Engineer: The target is an acetyltransferase (GNAT) domain-containing protein from Bacillales.

Target sequence: MPLTTVLITNENVDGCVSLYQQVFNCEPWNESWTNETAGERLRDLVYTPKFFGIMFYEGEMLAGFIAGNCKRTYQGLTYYIAECCVNPEIQGKGYGSKMLKFLEKELKGRGVRSIYLLTATEGLAQTFYEKNGYLVNENRMVMNKSL

Starting minibinder: VPPAGTRYSPAELARLRDVIDQAEREGYSAETIARHREWLAQLEAGLLTDEEQDETADAIEDLGFPPDR

A model of the two together, with the target as the first chain:
């Protein structure tokens, strides 16, 4: 059954919270999101300027979502993938790749010139995104400091 | 040499196996790993329709989505 799509808005984003918890509170991530903290995280994304996000449904079941925001740069609009999830109850259909390709097509039609995301180096996620045409930017890094 | 009926080369099948091996190292559940190994075995054995072969390969490659945090 094909996926149907719904844009994420401040009125429907709470529908993503249960899936976010289901995905990231389980293996391999094993995080500790409550309804309150996951809800805050996702609502904060919707409040971000130039937010764009898509929920994907198989029938009435939320199959997944991708959420992020566009950014104005001197070279054009770019899109940051901030969060994404695939429902673990629907496996074997390649929905991660299908959702990513759909997002890319929608963003291109909206004048977005490029997409970026942050992930761990040299792991499964890097392999996945490289297979989907993403390139490691070896001239940039993430730096942090505990406060 | 790929099994009769698969459209995936030995190199492509080995790469899919490497994806599953990496997922196991990254802490995916034993149930998830076993399920994906069974899908790969079906693909290797030539037991799938053309559409199922592509869906199965995509599903295995999708183990890296969502990204590692």
């Amino acid at each position: 059954m094909p996926l149907t799509t719904v844009l994420i808005t401040n009125e429907n984003v709470d529908g993503c919270v249960s899936l976010y918890q289901q995905v990231f509170n389980c293996e391999p991530w094993n995080e500790s999101w409550t309804n309150e903290t996951a809800g805050e995280r996702l609502r904060d994304l919707v409040y971000t300027p130039k937010f764009f996000g898509i929920m994907f449904y198989e029938g009435e079941m939320l199959a997944g979502f991708i959420a992020g925001n566009c950014k104005r740069t001197y070279q054009g609009l770019t899109y940051y993938i901030a969060e994404c999830c695939v429902n673990p109850e629907i496996q074997g259909k390649g929905y991660g790749s299908k959702m990513l390709k759909f997002l890319e097509k929608e963003l291109k039609g909206r004048g977005v010139r490029s997409i970026y995301l942050l992930t761990a180096t040299e792991g499964l996620a890097q392999t996945f995104y490289e297979k989907n045409g993403y390139l490691v930017n070896e001239n940039r890094m993430v730096m942090n400091k505990s406060l | 040499v790929p099994p009769a009926g698969t459209r995936y080369s030995p190199a492509e099948l080995a790469r899919l196996r490497d994806v599953i091996d990496q997922a196991e190292r990254e802490g995916y559940s034993a149930e998830t790993i076993a399920r994906h190994r069974e899908w790969l075995a079906q693909l290797e054995a030539g037991l799938l329709t053309d559409e199922e072969q592509d869906e199965t390969a995509d599903a295995i490659e999708d183990l890296g989505f969502p990204p590692d945090r």

Analyst: All structures and binding effects here are computed, not measured.

Engineer: Imagine the starting binder with only Asp62Tyr/Phe65His changed. How does its affinity compare?

Analyst: Predicted affinity is far lower, so the starting design stays. The binder's Asp62, in helix 3, hydrogen-bonds to the backbone of target residues Tyr95, Gly96 and Ser97. Its loop residue Phe65 sits among the target's Ile66, Val86, Met99 and Phe128. The variant has no reliable pose; losing the carboxylate, making the ring polar, or both could be responsible.

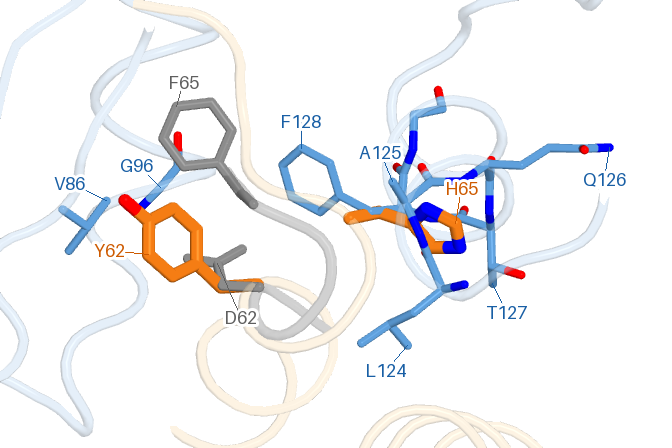
Asp62Tyr/Phe65His laid onto the earlier pose, with old side chains gray, new ones orange, and target residues including Val86, Gly96 and Phe128 blue. Dashes in these pictures mark polar contacts in a single prediction; the discussion ignores those that don't recur across predictions.

Engineer: What is your verdict on Ala59Ser/Pro66Trp: help, hindrance or neither?

Analyst: A large predicted help, and both mutations carry forward. In helix 3, Ala59 merely touches the target's Gly92, whereas serine hydrogen-bonds to the backbone of Gly92, Lys93 and Gly94. In the binder's tail, Trp66 keeps proline's contacts with target Phe24 and Trp29, reaches Ala120 and Ala125, and makes backbone hydrogen bonds to Thr119 and Tyr129. Either may contribute.

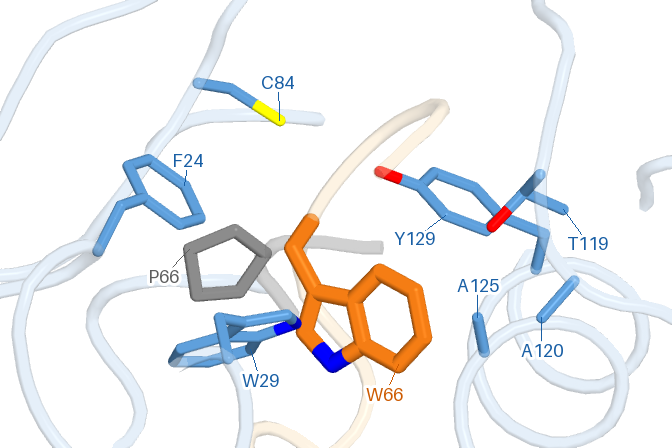
Pro66Trp with target Phe24, Trp29, Ala120 and Ala125.

Engineer: Does Phe65Met reduce affinity?

Analyst: Yes, modelled affinity falls, so Phe65 stays. Methionine still meets the target's Val86 and Phe128 but loses Ile66, Cys85 and Met99. A flexible chain probably fills this hydrophobic pocket less completely than a ring.

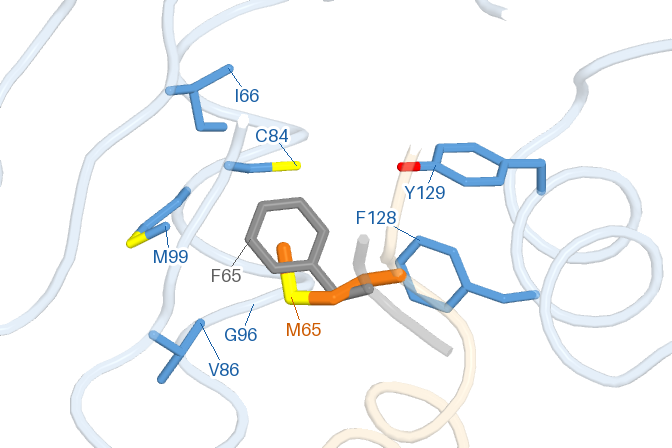
Phe65Met with target Ile66, Val86, Met99 and Phe128.

Engineer: Suppose the best design so far takes Ser59Ala alone. How does it compare?

Analyst: Expected affinity is far lower, and serine stays. Without the hydroxyl that bonds to the target's Gly92–Gly94 backbone, no dependable pose emerges. This suggests Trp66 does not deliver the earlier gain by itself.

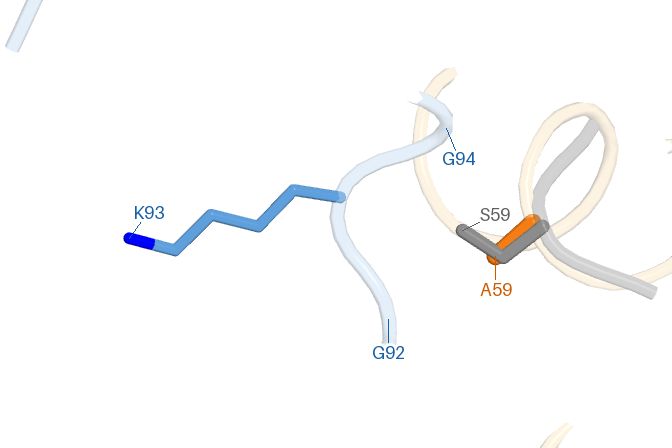
Ser59Ala with target Gly92, Lys93 and Gly94.

Engineer: Is Gln22Asn/Arg69Lys a help or a hindrance?

Analyst: A large predicted hindrance, so neither is kept. In helix 1, the shorter Asn22 hardly reaches the target's Leu124, which glutamine rests against. At the binder's tip, lysine retains arginine's salt bridge to target Glu31 but loses the one to Glu83 and the hydrogen bond to Tyr20. Both losses could matter.

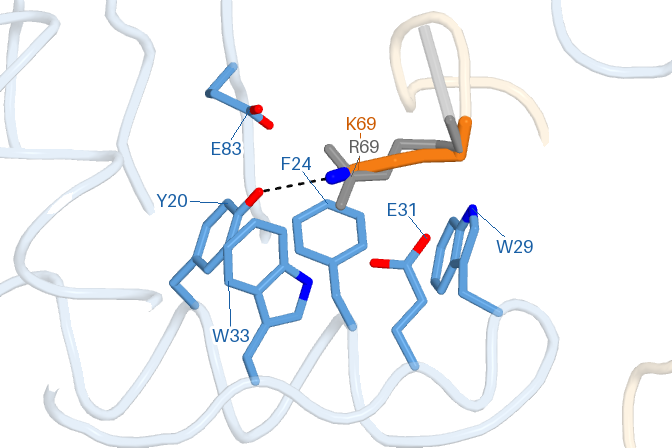
Arg69Lys with target Tyr20, Glu31 and Glu83.

Engineer: Does Tyr28Phe/Pro67Val weaken binding?

Analyst: No, computed affinity rises, making this the best design so far. In the loop after helix 1, Phe28 keeps tyrosine's contacts with target Pro28 and Leu124 and adds Trp29. In the tail, Val67 gives up target Ala82 but gains Ile81, Leu117 and Tyr129, hydrophobic neighbors that plausibly suit a branched side chain.

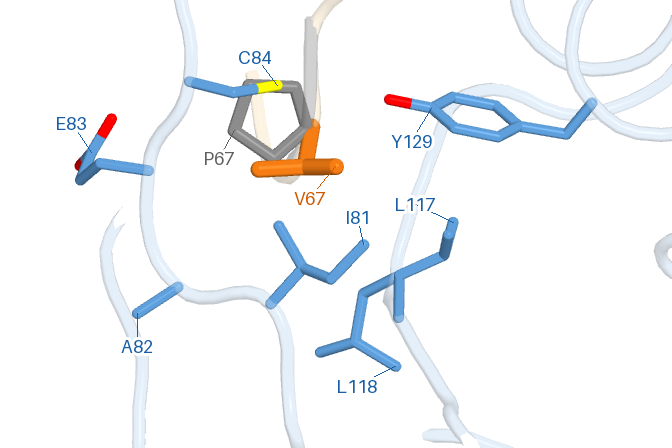
Pro67Val with target Ile81, Leu117 and Tyr129.

Engineer: Picture that design with Trp66Ala/Asp68Ala. Where does affinity go?

Analyst: Down, in the prediction, and both are dropped. Ala66 retains only the target's Trp29. Ala68 loses aspartate's hydrogen bonds to target Tyr80 and the Leu118 backbone. The binder's Val67, between them, also sheds contacts, so the tail seems to loosen as a whole.

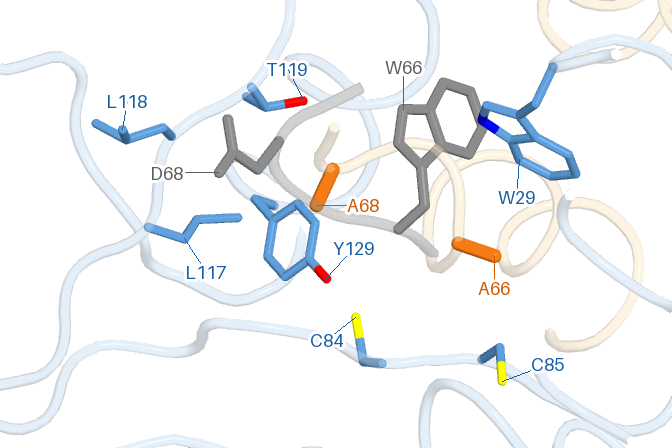
Trp66Ala/Asp68Ala with target Trp29, Leu118 and Thr119.

Engineer: And your verdict on Ser59Ala/Val67Pro?

Analyst: A predicted hindrance, so serine and valine remain. Ala59 stays against the target's Gly92 this time, but without the hydrogen bonds. Pro67 loses target Ile81, Leu117 and Tyr129. Their shares of the loss cannot be separated.

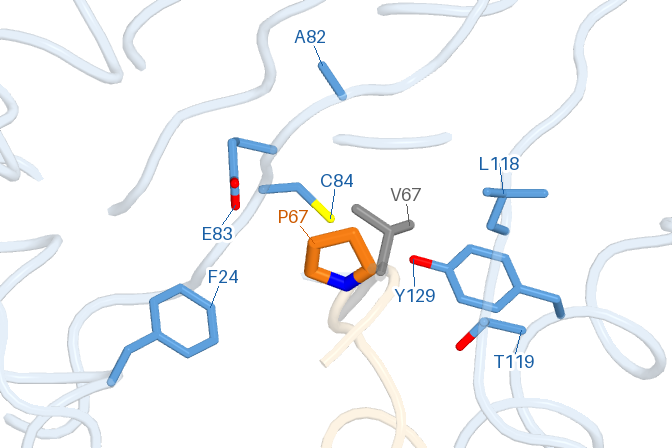
Val67Pro with target Ala82, Glu83, Cys84 and Tyr129.

Engineer: Does Phe28Gly cost affinity?

Analyst: Yes, the modelled loss is large, and Phe28 stays. Glycine makes no lasting contact where the ring spans target Pro28, Trp29 and Leu124. The binder's Ser29 also loses its backbone hydrogen bond to target Glu27, suggesting that the ring both covers hydrophobic surface and steadies its loop.

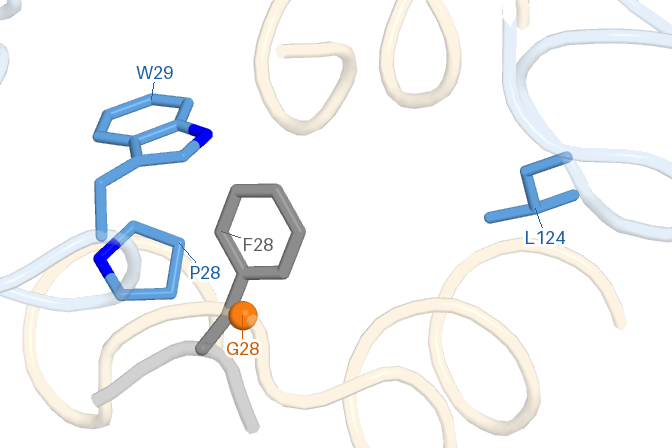
Phe28Gly with target Pro28, Trp29 and Leu124.

Engineer: How would a version with Phe65Met/Arg69Met compare?

Analyst: Its expected affinity is lower, so it is set aside. Met65 gains target Leu100 but loses Cys85, Val86 and Met99. Uncharged Met69 cannot pair with the target's Glu31 and Glu83, and lies against Arg41 instead. Both changes plausibly contribute.

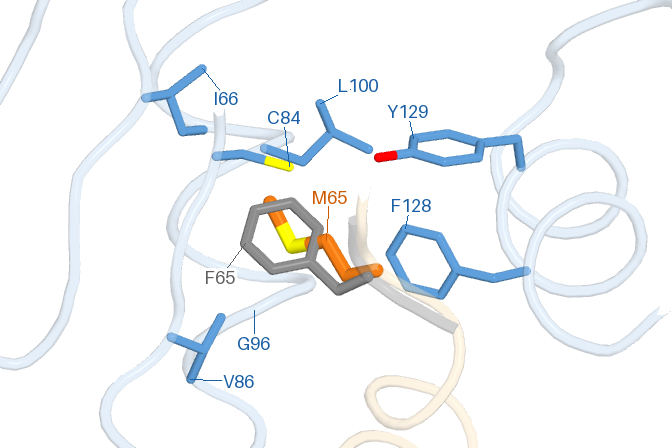
Phe65Met with target Ile66, Val86, Leu100 and Phe128.

Engineer: Does Phe28Tyr help, hinder or do neither?

Analyst: Neither, by prediction, and Phe28 is retained. Both rings touch target Pro28, Trp29 and Leu124, so the hydroxyl seems unimportant. That points to Val67 as the likelier source of the gain from Tyr28Phe/Pro67Val.

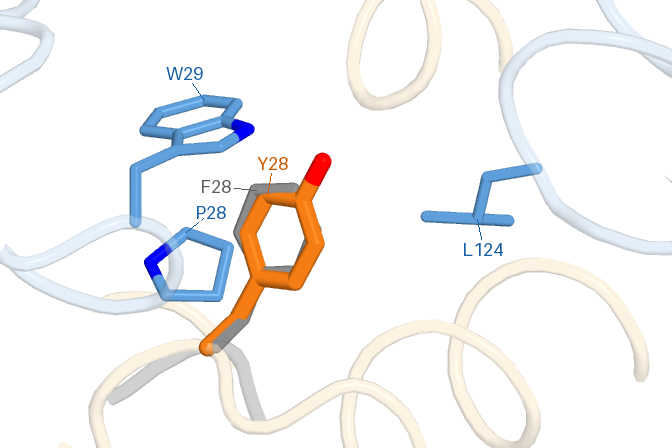
Phe28Tyr with target Pro28, Trp29 and Leu124.

Engineer: Is affinity reduced by Asp62Glu?

Analyst: Yes, computed affinity decreases, and aspartate stays. Glutamate still bonds to the target's Tyr95–Ser97 backbone but loses the hydrogen bond to the Ser97 side chain. Backbone NH groups at the start of a helix welcome a carboxylate, and the shorter aspartate apparently places it better.

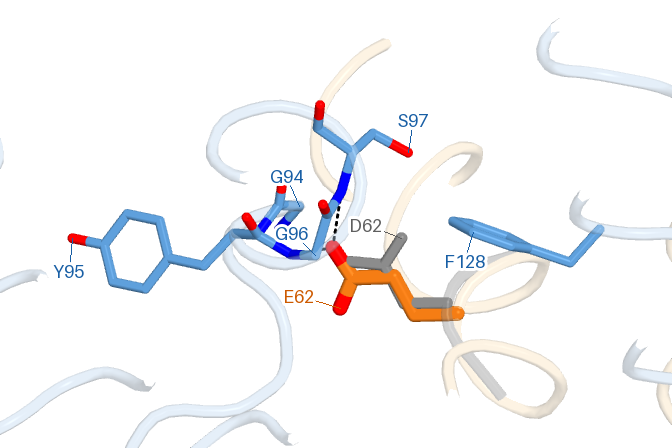
Asp62Glu with target Gly94, Tyr95, Gly96 and Ser97.

Engineer: Imagine Gly64Trp as the only change. What happens?

Analyst: Predicted affinity is far lower, so glycine remains. At the end of helix 3, Gly64 only grazes target Leu124, Ala125 and Phe128. Tryptophan presses against them, but the binder's Glu26 loses its packing and hydrogen bond with Leu124. The bulk probably displaces a useful contact.

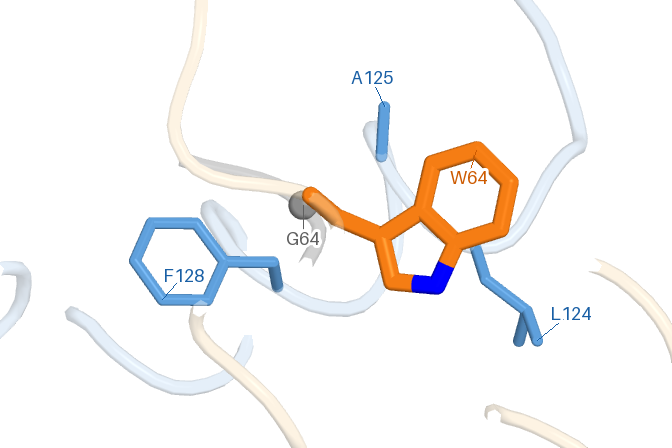
Gly64Trp with target Leu124, Ala125 and Phe128.

Engineer: Where do you stand on Val19Thr/Ala23Phe?

Analyst: It is a large predicted hindrance and is discarded. Both helix 1 residues originally touch the target's Leu124. The more polar Thr19 loses that contact, while Phe23 keeps it. Crowding by the ring is possible, but the contacts don't explain so large a drop.

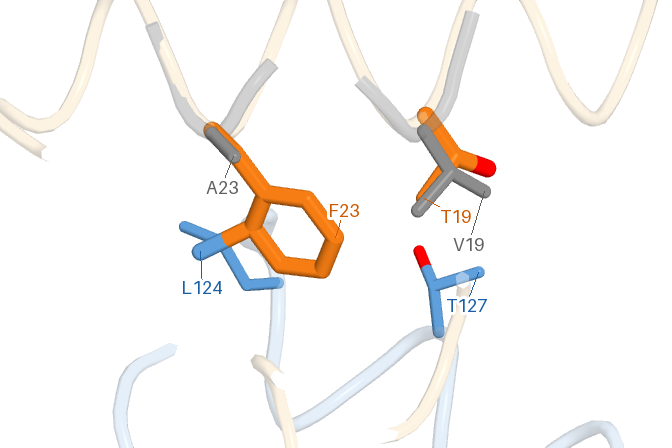
Val19Thr/Ala23Phe with target Leu124 and Thr127.

Engineer: Does Glu61Tyr lower affinity?

Analyst: No, modelled affinity increases, and this becomes the best design so far. In helix 3, Glu61 rests against the target's Lys131; tyrosine keeps that contact and adds Thr127. A broad ring likely covers this helix surface better, despite some contacts lost elsewhere.

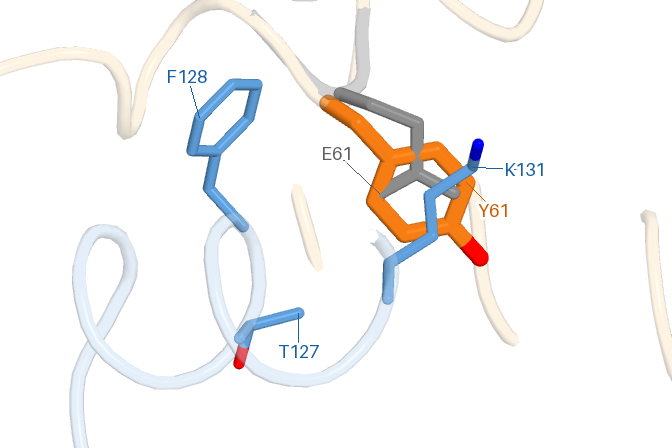
Glu61Tyr with target Thr127, Phe128 and Lys131.

Engineer: Suppose that design takes Phe65Met/Asp68Asn. How does it compare?

Analyst: Expected affinity is about the same, so neither carries forward. Met65 loses target Cys85, Val86 and Met99. Asn68 keeps the backbone bond to target Leu118 and adds hydrogen bonds to Tyr80 and the Ala82 backbone. These may offset methionine's cost, though no step isolates asparagine.

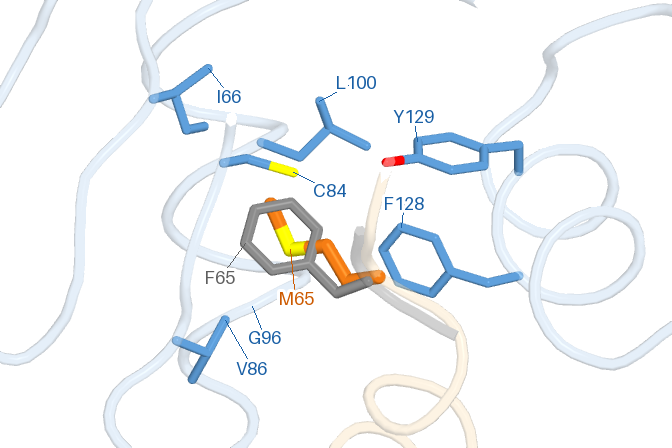
Phe65Met with target Ile66, Cys84, Val86 and Phe128.

Engineer: Help, hindrance or neither for Gly27Asn/Arg69Lys?

Analyst: A predicted hindrance, and both are dropped. Binder loop position 27 only brushes target Glu27 and Pro28 either way. Lys69 again forgoes the salt bridge to target Glu83 and the hydrogen bond to Tyr20. Arginine's forked head seems better at engaging several partners, though replacing a loop glycine could also hurt.

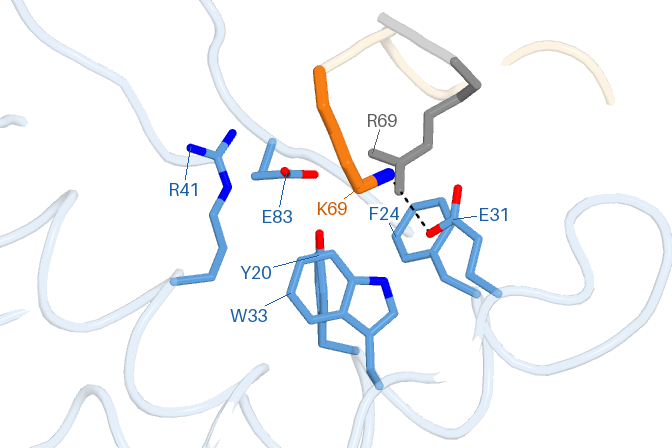
Arg69Lys with target Tyr20, Glu31, Trp33 and Glu83, the old binder laid onto the new pose.

Engineer: Does Gln22Met/Phe65Arg weaken binding?

Analyst: Yes, in the prediction, so neither is adopted. Met22 keeps target Leu124 and adds Gly123. Arg65 hydrogen-bonds to the target's Val86 backbone but loses much of the pocket, including Ile66, Cys84 and Met99. A charge in this hydrophobic site is the likelier cause.

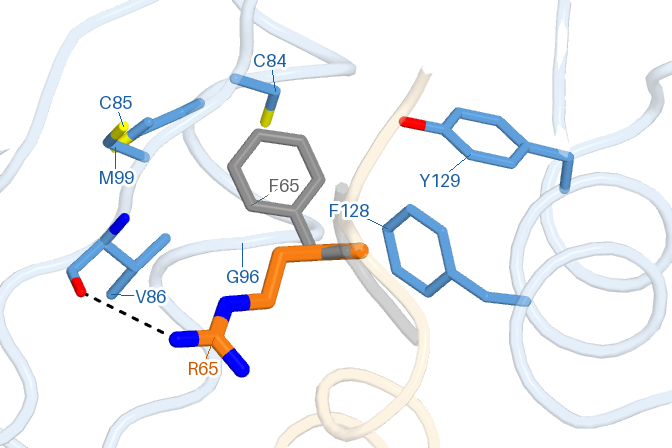
Phe65Arg with target Cys84, Val86, Met99 and Phe128.

Engineer: Picture a version with Val67Ile/Arg69Tyr. How does it fare?

Analyst: Computed affinity is lower, and valine and arginine stay. Ile67 keeps most of valine's contacts, trading target Tyr129 for Ala82. Tyr69 abandons the salt bridges to target Glu31 and Glu83 and rests on Arg41, probably the greater loss.

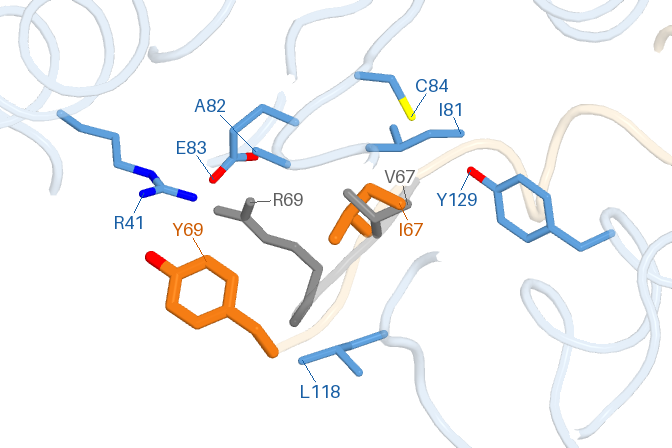
Val67Ile/Arg69Tyr with target Arg41, Ile81, Glu83 and Tyr129.

Engineer: Which design is best overall?

Analyst: The one carrying Tyr28Phe/Ala59Ser/Glu61Tyr/Pro66Trp/Pro67Val. It has a confidently modelled interface and is predicted to bind far better than the start.

Final sequence: VPPAGTRYSPAELARLRDVIDQAEREGFSAETIARHREWLAQLEAGLLTDEEQDETADSIYDLGFWVDR

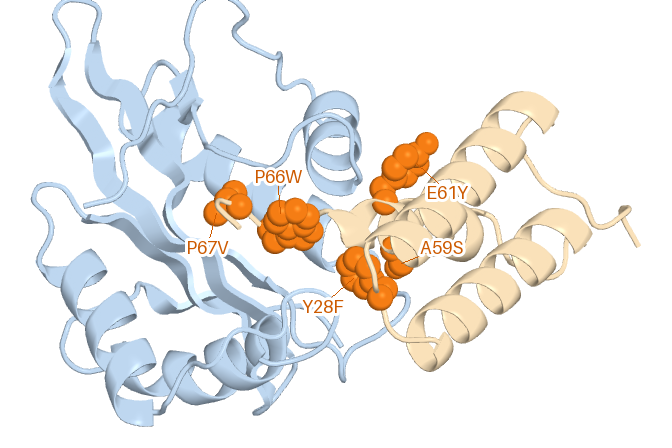
The final complex, with the target pale blue, the binder pale orange, and side chains that differ from the start as orange spheres.

Engineer: What does this target want from a binder?

Analyst: The predictions favor short hydrogen-bonding side chains, Ser59 and Asp62, against the target's Gly92–Ser97 backbone. In the binder's tail, they favor Phe65 in the hydrophobic pocket, Trp66 beside target Phe24 and Trp29, Val67 against target Ile81 and Leu117, and Arg69 pairing with target Glu31 and Glu83. Evidence for the last three comes from paired mutations. Aromatic rings suit binder position 28, over target Pro28 and Leu124, and position 61, over target Thr127 and Lys131.

They disfavor removing the hydroxyl at 59 or the ring at 28, lengthening Asp62, and adding bulk at 64. Designs with a polar residue at 65, a replacement for Arg69, or Val19Thr/Ala23Phe beside the target's Leu124 also fare worse in the predictions.